A lone serine, set between leucines on a helical face, marked the middle of the site on the target, a DUF4351 domain-containing protein from an unclassified Clostridium. The binder was a 91-residue minibinder that met this face with its second and third helices.

Target sequence: MRDKAIRDEKSRLQGARDEGREEGRAEGRQEAKSALAKSTIKLLRKKFKDIPENIIESILKLSLEKLEKINGDIFDIESLEELKKYL

Starting binder: SEELREAKEMGRDVLEGSSDPAEIVIKAFRAFDSFVDATDDDESNDKIFPPLLRLFSAINKFLRALFSGDGSVSAALEDLRKAFEAVIEAA

Structure prediction before any mutation:
Amino acid sequence: MRDKAIRDEKSRLQGARDEGREEGRAEGRQEAKSALAKSTIKLLRKKFKDIPENIIESILKLSLEKLEKINGDIFDIESLEELKKYL
Amino acid sequence: SEELREAKEMGRDVLEGSSDPAEIVIKAFRAFDSFVDATDDDESNDKIFPPLLRLFSAINKFLRALFSGDGSVSAALEDLRKAFEAVIEAA
Repeated sequence: MRDKAIRDEKSRLQGARDEGREEGRAEGRQEAKSALAKSTIKLLRKKFKDIPENIIESILKLSLEKLEKINGDIFDIESLEELKKYL
Repeated sequence: SEELREAKEMGRDVLEGSSDPAEIVIKAFRAFDSFVDATDDDESNDKIFPPLLRLFSAINKFLRALFSGDGSVSAALEDLRKAFEAVIEAA
């Protein structure tokens, strides 16, 4: 019991430090998301030639998870209709 | 071309630069974007597009390793290095 209480307090202190790093990591994640979205649009323009502006605006608003899903499937997305399913 | 030389330099700087991991991701996407711009000529499209797709995937793999703990950061960085080398060679 005593050892559990000490581990719980260490866990809380580590959590506070991790929250500070998580805030800095969250800032870096947002910057990385923006870079990913821009590169995703550029790659899709190369792949499909013309991308409607409303689709580009939708891509810019996607969560990191949805952008990563497009990335994971990029070899298999062969039409704008397939791409629209990810938006 | 001048744009392609600049893109290759950017790609090498990502690989050789001493940067924190989040900055590596951002530099990698910027170098990727520069390669796309520099190889927008349709004659190179068949040779460059597969390596470009692999580079894009490798950057995202590295991003996931850093921010989600998904996979090995060192393995993902090595895959990123190889992917940049492939794009530089294909261009």

All structures and binding outcomes here were computed, and none was measured. At the start, binder helix 2 ran along the target from Glu31 to Lys46, while helix 3 lay alongside and also reached target residues from Leu64 to Phe75. Each design was made from the best so far, called the current lead, and compared with it.

Under F49W and L63F, both in helix 3, predicted binding to the target was better. Binder Trp49 lay against target Leu43 and Lys46, as the phenylalanine had. Binder Leu63 had touched only target Leu64, whereas Phe63 also reached Ala32 and Lys33. The larger ring plausibly bridged the target's helices more fully, although this design did not separate the two mutations. Both were carried forward.

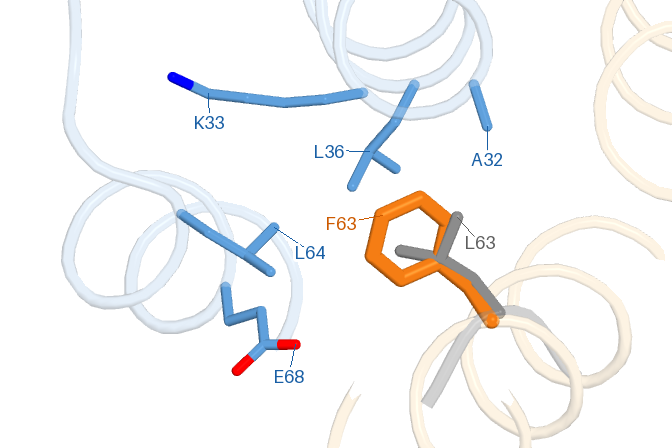
L63F near target Ala32, Lys33 and Leu64, with the old side chain gray, the new one orange and target residues blue. In every panel, a dashed line is a polar contact in that particular model; a bond that most other predictions lack is treated as absent in the text.

Here F56L lowered predicted binding sharply. Binder Phe56, in the middle of helix 3, had spanned target Ser39, Thr40, Leu43, Asn71 and Ile74. Leucine kept only Leu43 and Asn71, and binder Asn60 lost its hydrogen bond to target Asn71. In this background, the smaller side chain probably left the center underfilled. The current lead stood.

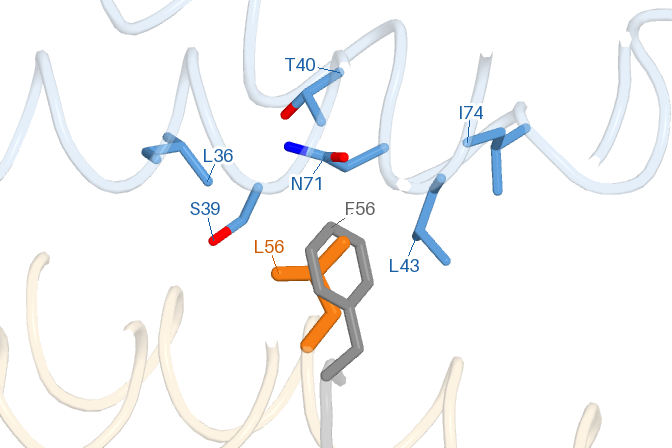
F56L among target Ser39, Thr40, Leu43, Asn71 and Ile74.

The consequence of G11L with V36I was weakened binding in the prediction. Binder position 11, in helix 1, had no stable contact with the target before or after, and Ile36 in helix 2 met target Lys42 and Lys46 just as valine had. The contacts did not explain the loss, and neither mutation was kept.

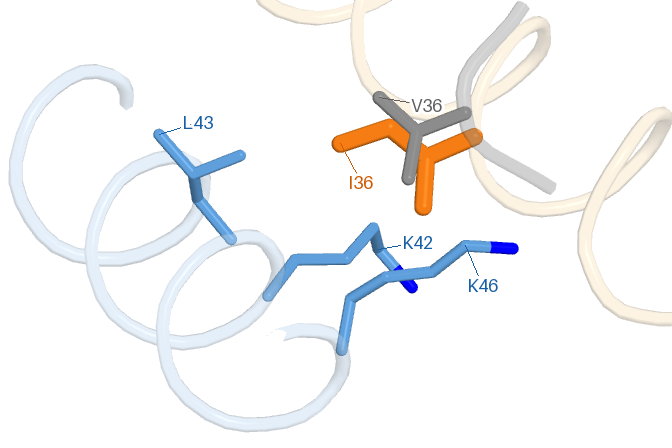
V36I beside target Lys42, Leu43 and Lys46.

The I26L and F29Y variant's affinity was estimated to be close to that of the current lead. In helix 2, binder Leu26 took over the isoleucine's contacts with target Glu31 and Ala32. Binder Tyr29 stayed on target Ala35 and Leu36 but gave up Ser39. Both mutations largely conserved side-chain size and character, which may be why they were tolerated. Neither was adopted from this design.

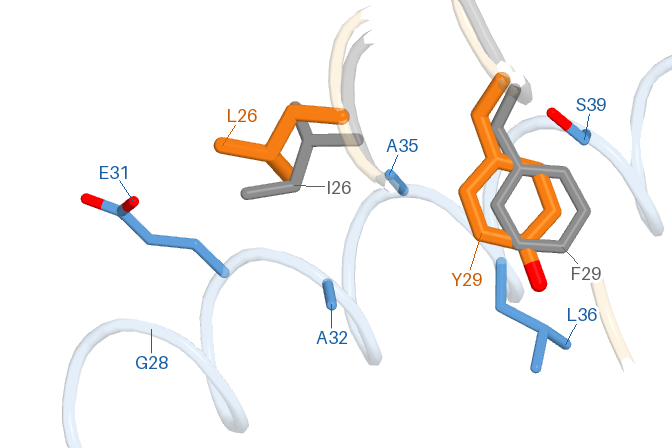
I26L and F29Y with target Glu31, Ala32, Ala35, Leu36 and Ser39.

With I26L and F67Y, the binder was expected to hold the target much as before. Binder Leu26 again matched the old contacts. Binder Tyr67, in helix 3, kept the ring's contacts with target Arg29 and Ala32 and added Gly28, hydrogen bonding to its backbone. Binder Ala22 and Val25 meanwhile came away from the target, perhaps offsetting that gain. The current lead was unchanged.

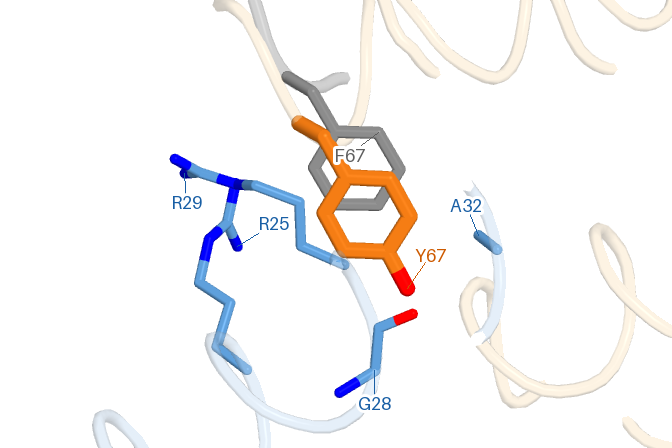
F67Y near target Arg25, Gly28, Arg29 and Ala32.

Under F56I and R64L, modelled binding was far worse. Binder Phe56 had filled the center around target Leu43 and Asn71, and binder Arg64 had rested against target Glu68. The mutant could not be placed reliably on the target, so it offered no contacts to interpret. Losing the ring, or the positive charge beside a glutamate, could each have contributed. Both mutations were dropped.

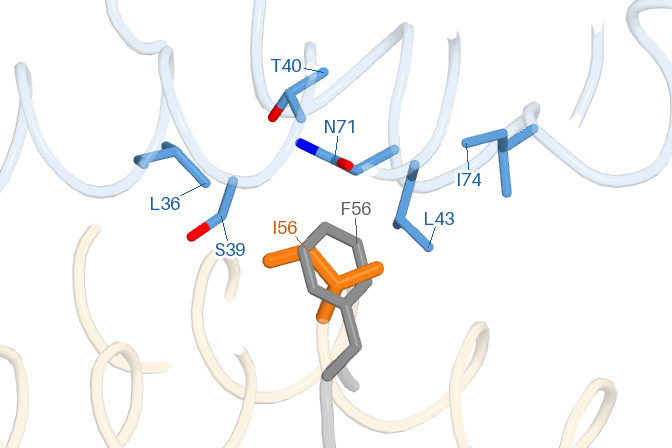
F56I with target Ser39, Thr40, Leu43, Asn71 and Ile74.

Here F29M with F67H greatly lowered computed binding, and the pair was discarded. Binder Met29 still touched target Ala35 and Leu36, though not Ser39. Binder His67 left target Arg29 and Ala32 for Leu64, and nearby binder Phe63 and Arg64 lost target Lys33 and Glu68, respectively. The smaller, more polar ring may have unsettled this end of helix 3, but its effect was not isolated.

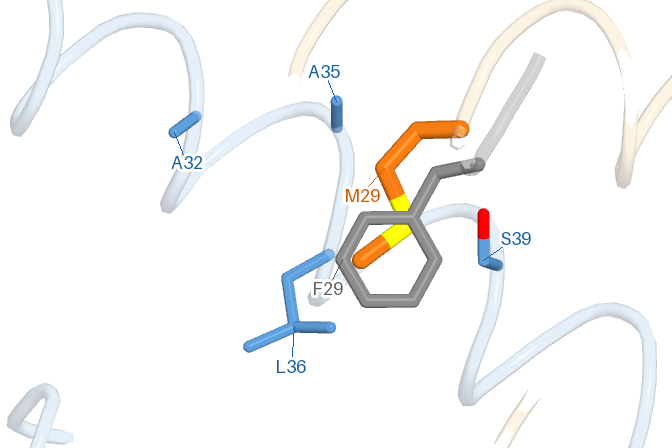
F29M beside target Ala32, Ala35, Leu36 and Ser39.

The predicted consequence of F29I with F32M was preserved binding. Binder Ile29 held on to target Ala35 and Leu36, while binder Met32 only grazed target Leu43, where phenylalanine had covered both Ser39 and Leu43. Neither aromatic ring in helix 2 therefore seemed essential when another hydrophobic side chain replaced it. The current lead stayed in place.

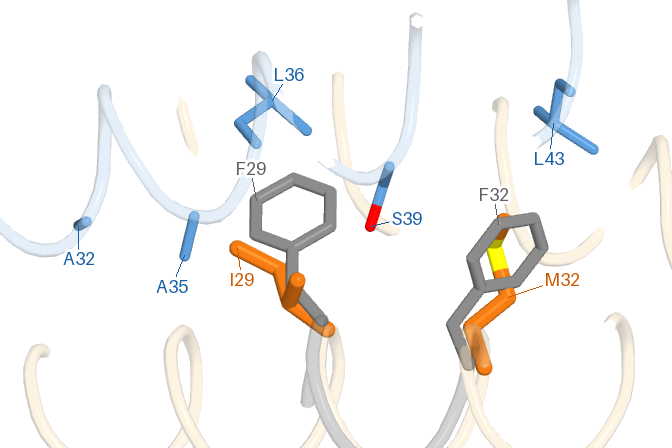
F29I and F32M along target Ala35, Leu36, Ser39 and Leu43.

The A22E variant's affinity was estimated to be about that of the current lead. Binder Ala22, in helix 2, had sat against target Gly28. Glutamate merely brushed target Arg25 and formed no salt bridge, suggesting that an opposite charge loosely placed at the rim was worth little. Alanine was retained.

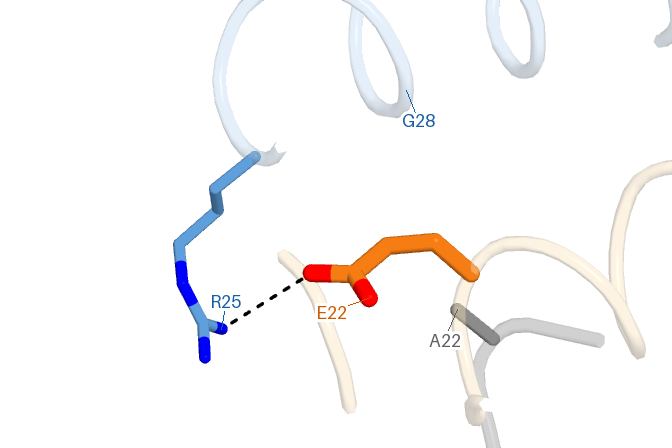
A22E near target Arg25 and Gly28.

With F29Y and F67Y, the binder was predicted to bind the target more avidly. Binder Tyr29 kept target Ala35 and Leu36, while binder Tyr67 extended its reach from target Arg29 and Ala32 to Arg25 and Gly28. Backbone hydrogen bonds appeared between binder Leu66 and target Arg25 and between binder Val36 and target Lys46, which also gained a salt bridge from binder Asp41. Each tyrosine had been neutral alongside I26L, so the gain may have needed both, or I26L may have masked it. This design became the current lead.

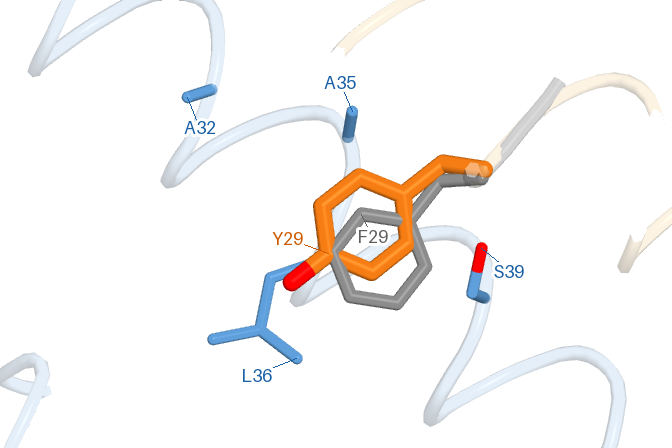
F29Y beside target Ala32, Ala35, Leu36 and Ser39.

Under D37H and L66N, computed binding was worse. Binder Asp37, in helix 2, had formed a salt bridge with target Lys42, which histidine scarcely reached. Binder Asn66 preserved the backbone hydrogen bond to target Arg25, although binder Tyr67 slipped off that arginine. The lost charge pair was a plausible cause, but not an isolated one. Neither mutation was kept.

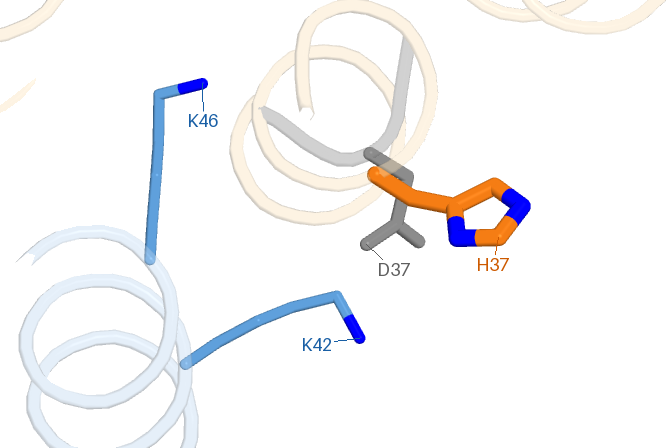
D37H near target Lys42 and Lys46.

Here Y29D with F63I lowered predicted binding steeply. Binder Asp29 gained a hydrogen bond to target Ser39 but lost Leu36, placing a charge beside a nonpolar patch. Binder Ile63 kept target Ala32, Leu36 and Leu64 but fell short of Arg29 and Lys33. Both mutations removed hydrophobic surface, which the new polar contacts apparently could not replace. The current lead stood.

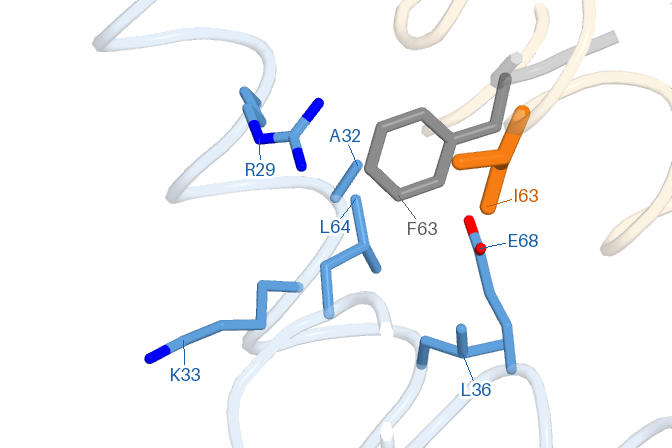
F63I among target Arg29, Ala32, Lys33, Leu36 and Leu64.

The modelled consequence of L66Q with Y67F was weakened binding. Binder Gln66 lacked the backbone hydrogen bond to target Arg25. Binder Phe67 drew back from target Arg25, Gly28 and Ala32, keeping only Arg29, where it added a backbone hydrogen bond. This suggested that leucine and tyrosine together seated the end of helix 3 better, and both were retained.

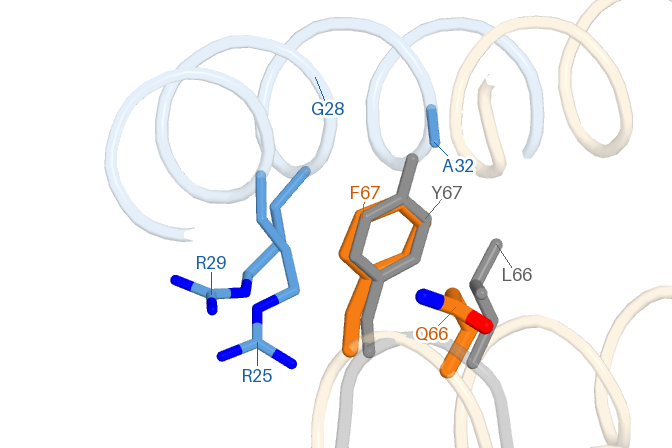
L66Q and Y67F with target Arg25, Gly28, Arg29 and Ala32.

The V25T and F63K variant's affinity was estimated to be far lower than that of the current lead. Binder position 25 only skimmed target Ala32 with either residue. Binder Lys63 made a salt bridge to target Glu68 but surrendered Arg29, Lys33, Leu36 and Leu64, keeping Ala32. A charge pair was probably a poor exchange for such broad packing, and the design was set aside.

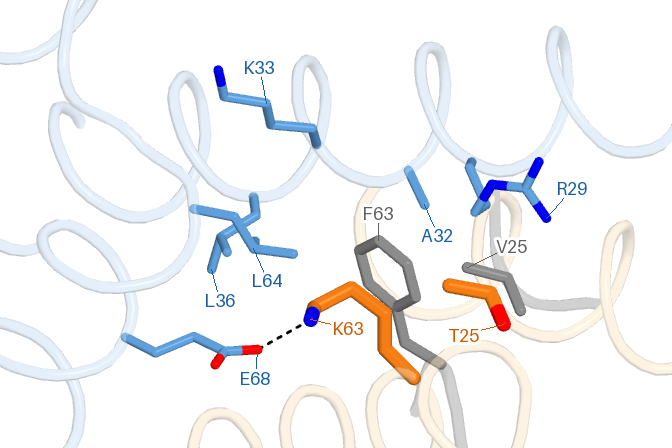
V25T and F63K with target Ala32, Lys33, Leu36, Leu64 and Glu68.

With F63I alone, the binder was expected to bind much less avidly. Binder Ile63 touched target Ala32 and Leu64 but lost Arg29, Lys33 and Leu36. This isolated position 63, where a short, branched side chain apparently could not match the reach of a flat ring. It also meant that the earlier loss with Y29D could not be pinned on the aspartate. Binder Phe63 stayed.

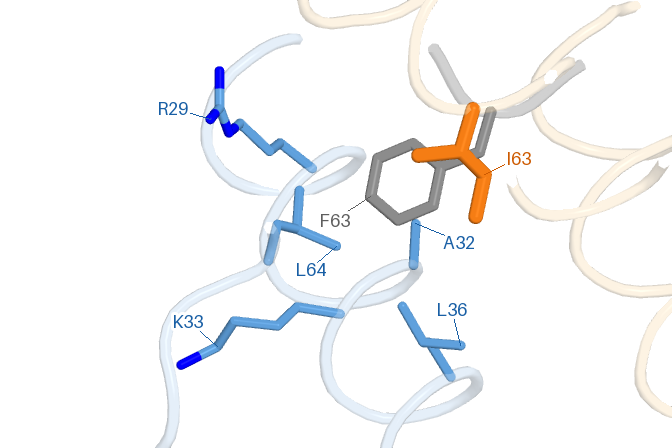
F63I beside target Arg29, Ala32, Lys33, Leu36 and Leu64.

Under D33K, predicted binding was far worse. Binder Asp33, in helix 2, had hydrogen bonded to the central serine, target Ser39, and lain against Lys42. Lysine still touched both but lost the hydrogen bond, and it brought a positive charge up to target Lys38 and Lys42, where repulsion was likely. The aspartate was kept.

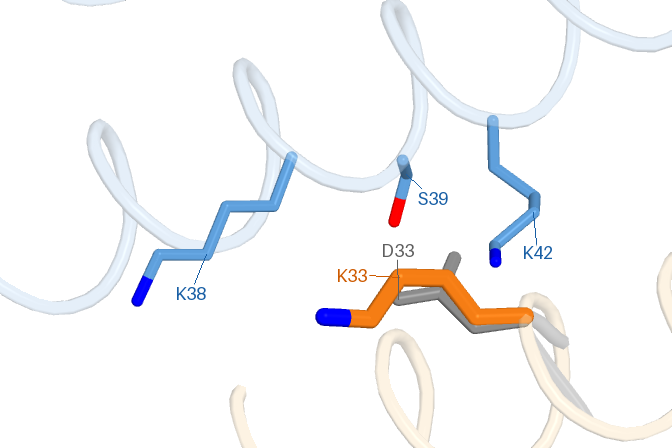
D33K near target Lys38, Ser39 and Lys42, with the old binder laid onto the new pose.

Here F56L, now in the background carrying both tyrosines, raised predicted binding and was adopted. Binder Phe56 had touched target Ser39, Leu43 and Asn71, and leucine kept only Asn71. However, binder Leu53 gained target Ile74 and binder Asn60 gained target Leu36 and Glu68, while binder Phe63 lost target Leu36. The same mutation had been very costly before F29Y and F67Y. By now the ring no longer reached target Thr40 or Ile74, so a smaller residue may have sacrificed less and let its neighbors settle closer.

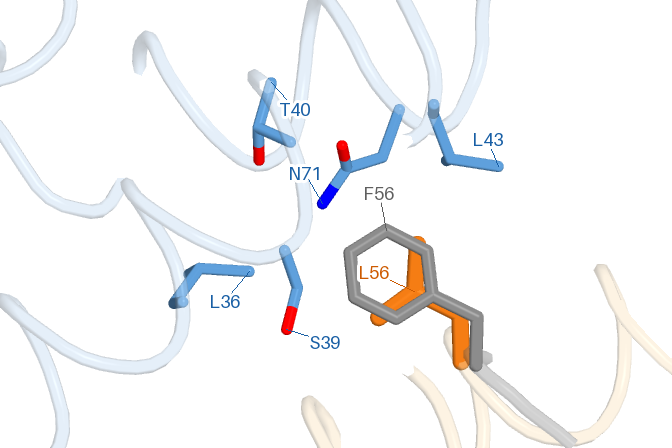
F56L among target Leu36, Ser39, Thr40, Leu43 and Asn71.

That design was the best overall. It carried F29Y, F49W, F56L, L63F and F67Y, had a confidently modelled interface, and was predicted to bind far better than the start.

Final binder: SEELREAKEMGRDVLEGSSDPAEIVIKAYRAFDSFVDATDDDESNDKIWPPLLRLLSAINKFFRALYSGDGSVSAALEDLRKAFEAVIEAA

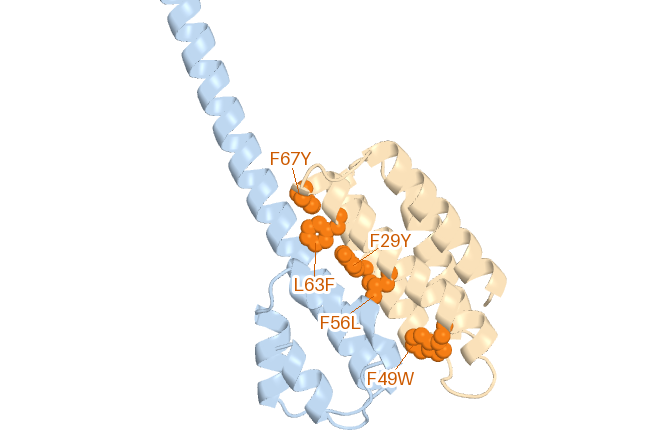
The final complex, with the target pale blue, the binder pale orange and side chains that differ from the start as orange spheres.

The predictions favored a hydrophobic binder face edged with matching charges. The clearest preferences were for binder Phe63, bridging target Arg29, Ala32, Lys33 and Leu64, and for binder Asp33, hydrogen bonding to target Ser39. Paired mutations gave less direct support to binder Asp37 opposite target Lys42, binder Leu66 and Tyr67 by target Arg25, and binder Tyr29 on target Ala35 and Leu36, although isoleucine was tolerated at 29 in an earlier background. Binder Phe32, Trp49 and Leu53 covered target Leu43, but none was tested alone.

The predictions disfavored isoleucine at binder position 63 and lysine at 33, along with designs containing lysine at 63 or histidine at 37 or 67. New polar contacts did not make up for lost packing at 63. At binder position 56 they favored a hydrophobic residue sized to its surroundings: phenylalanine before the two tyrosines were present, and leucine afterward.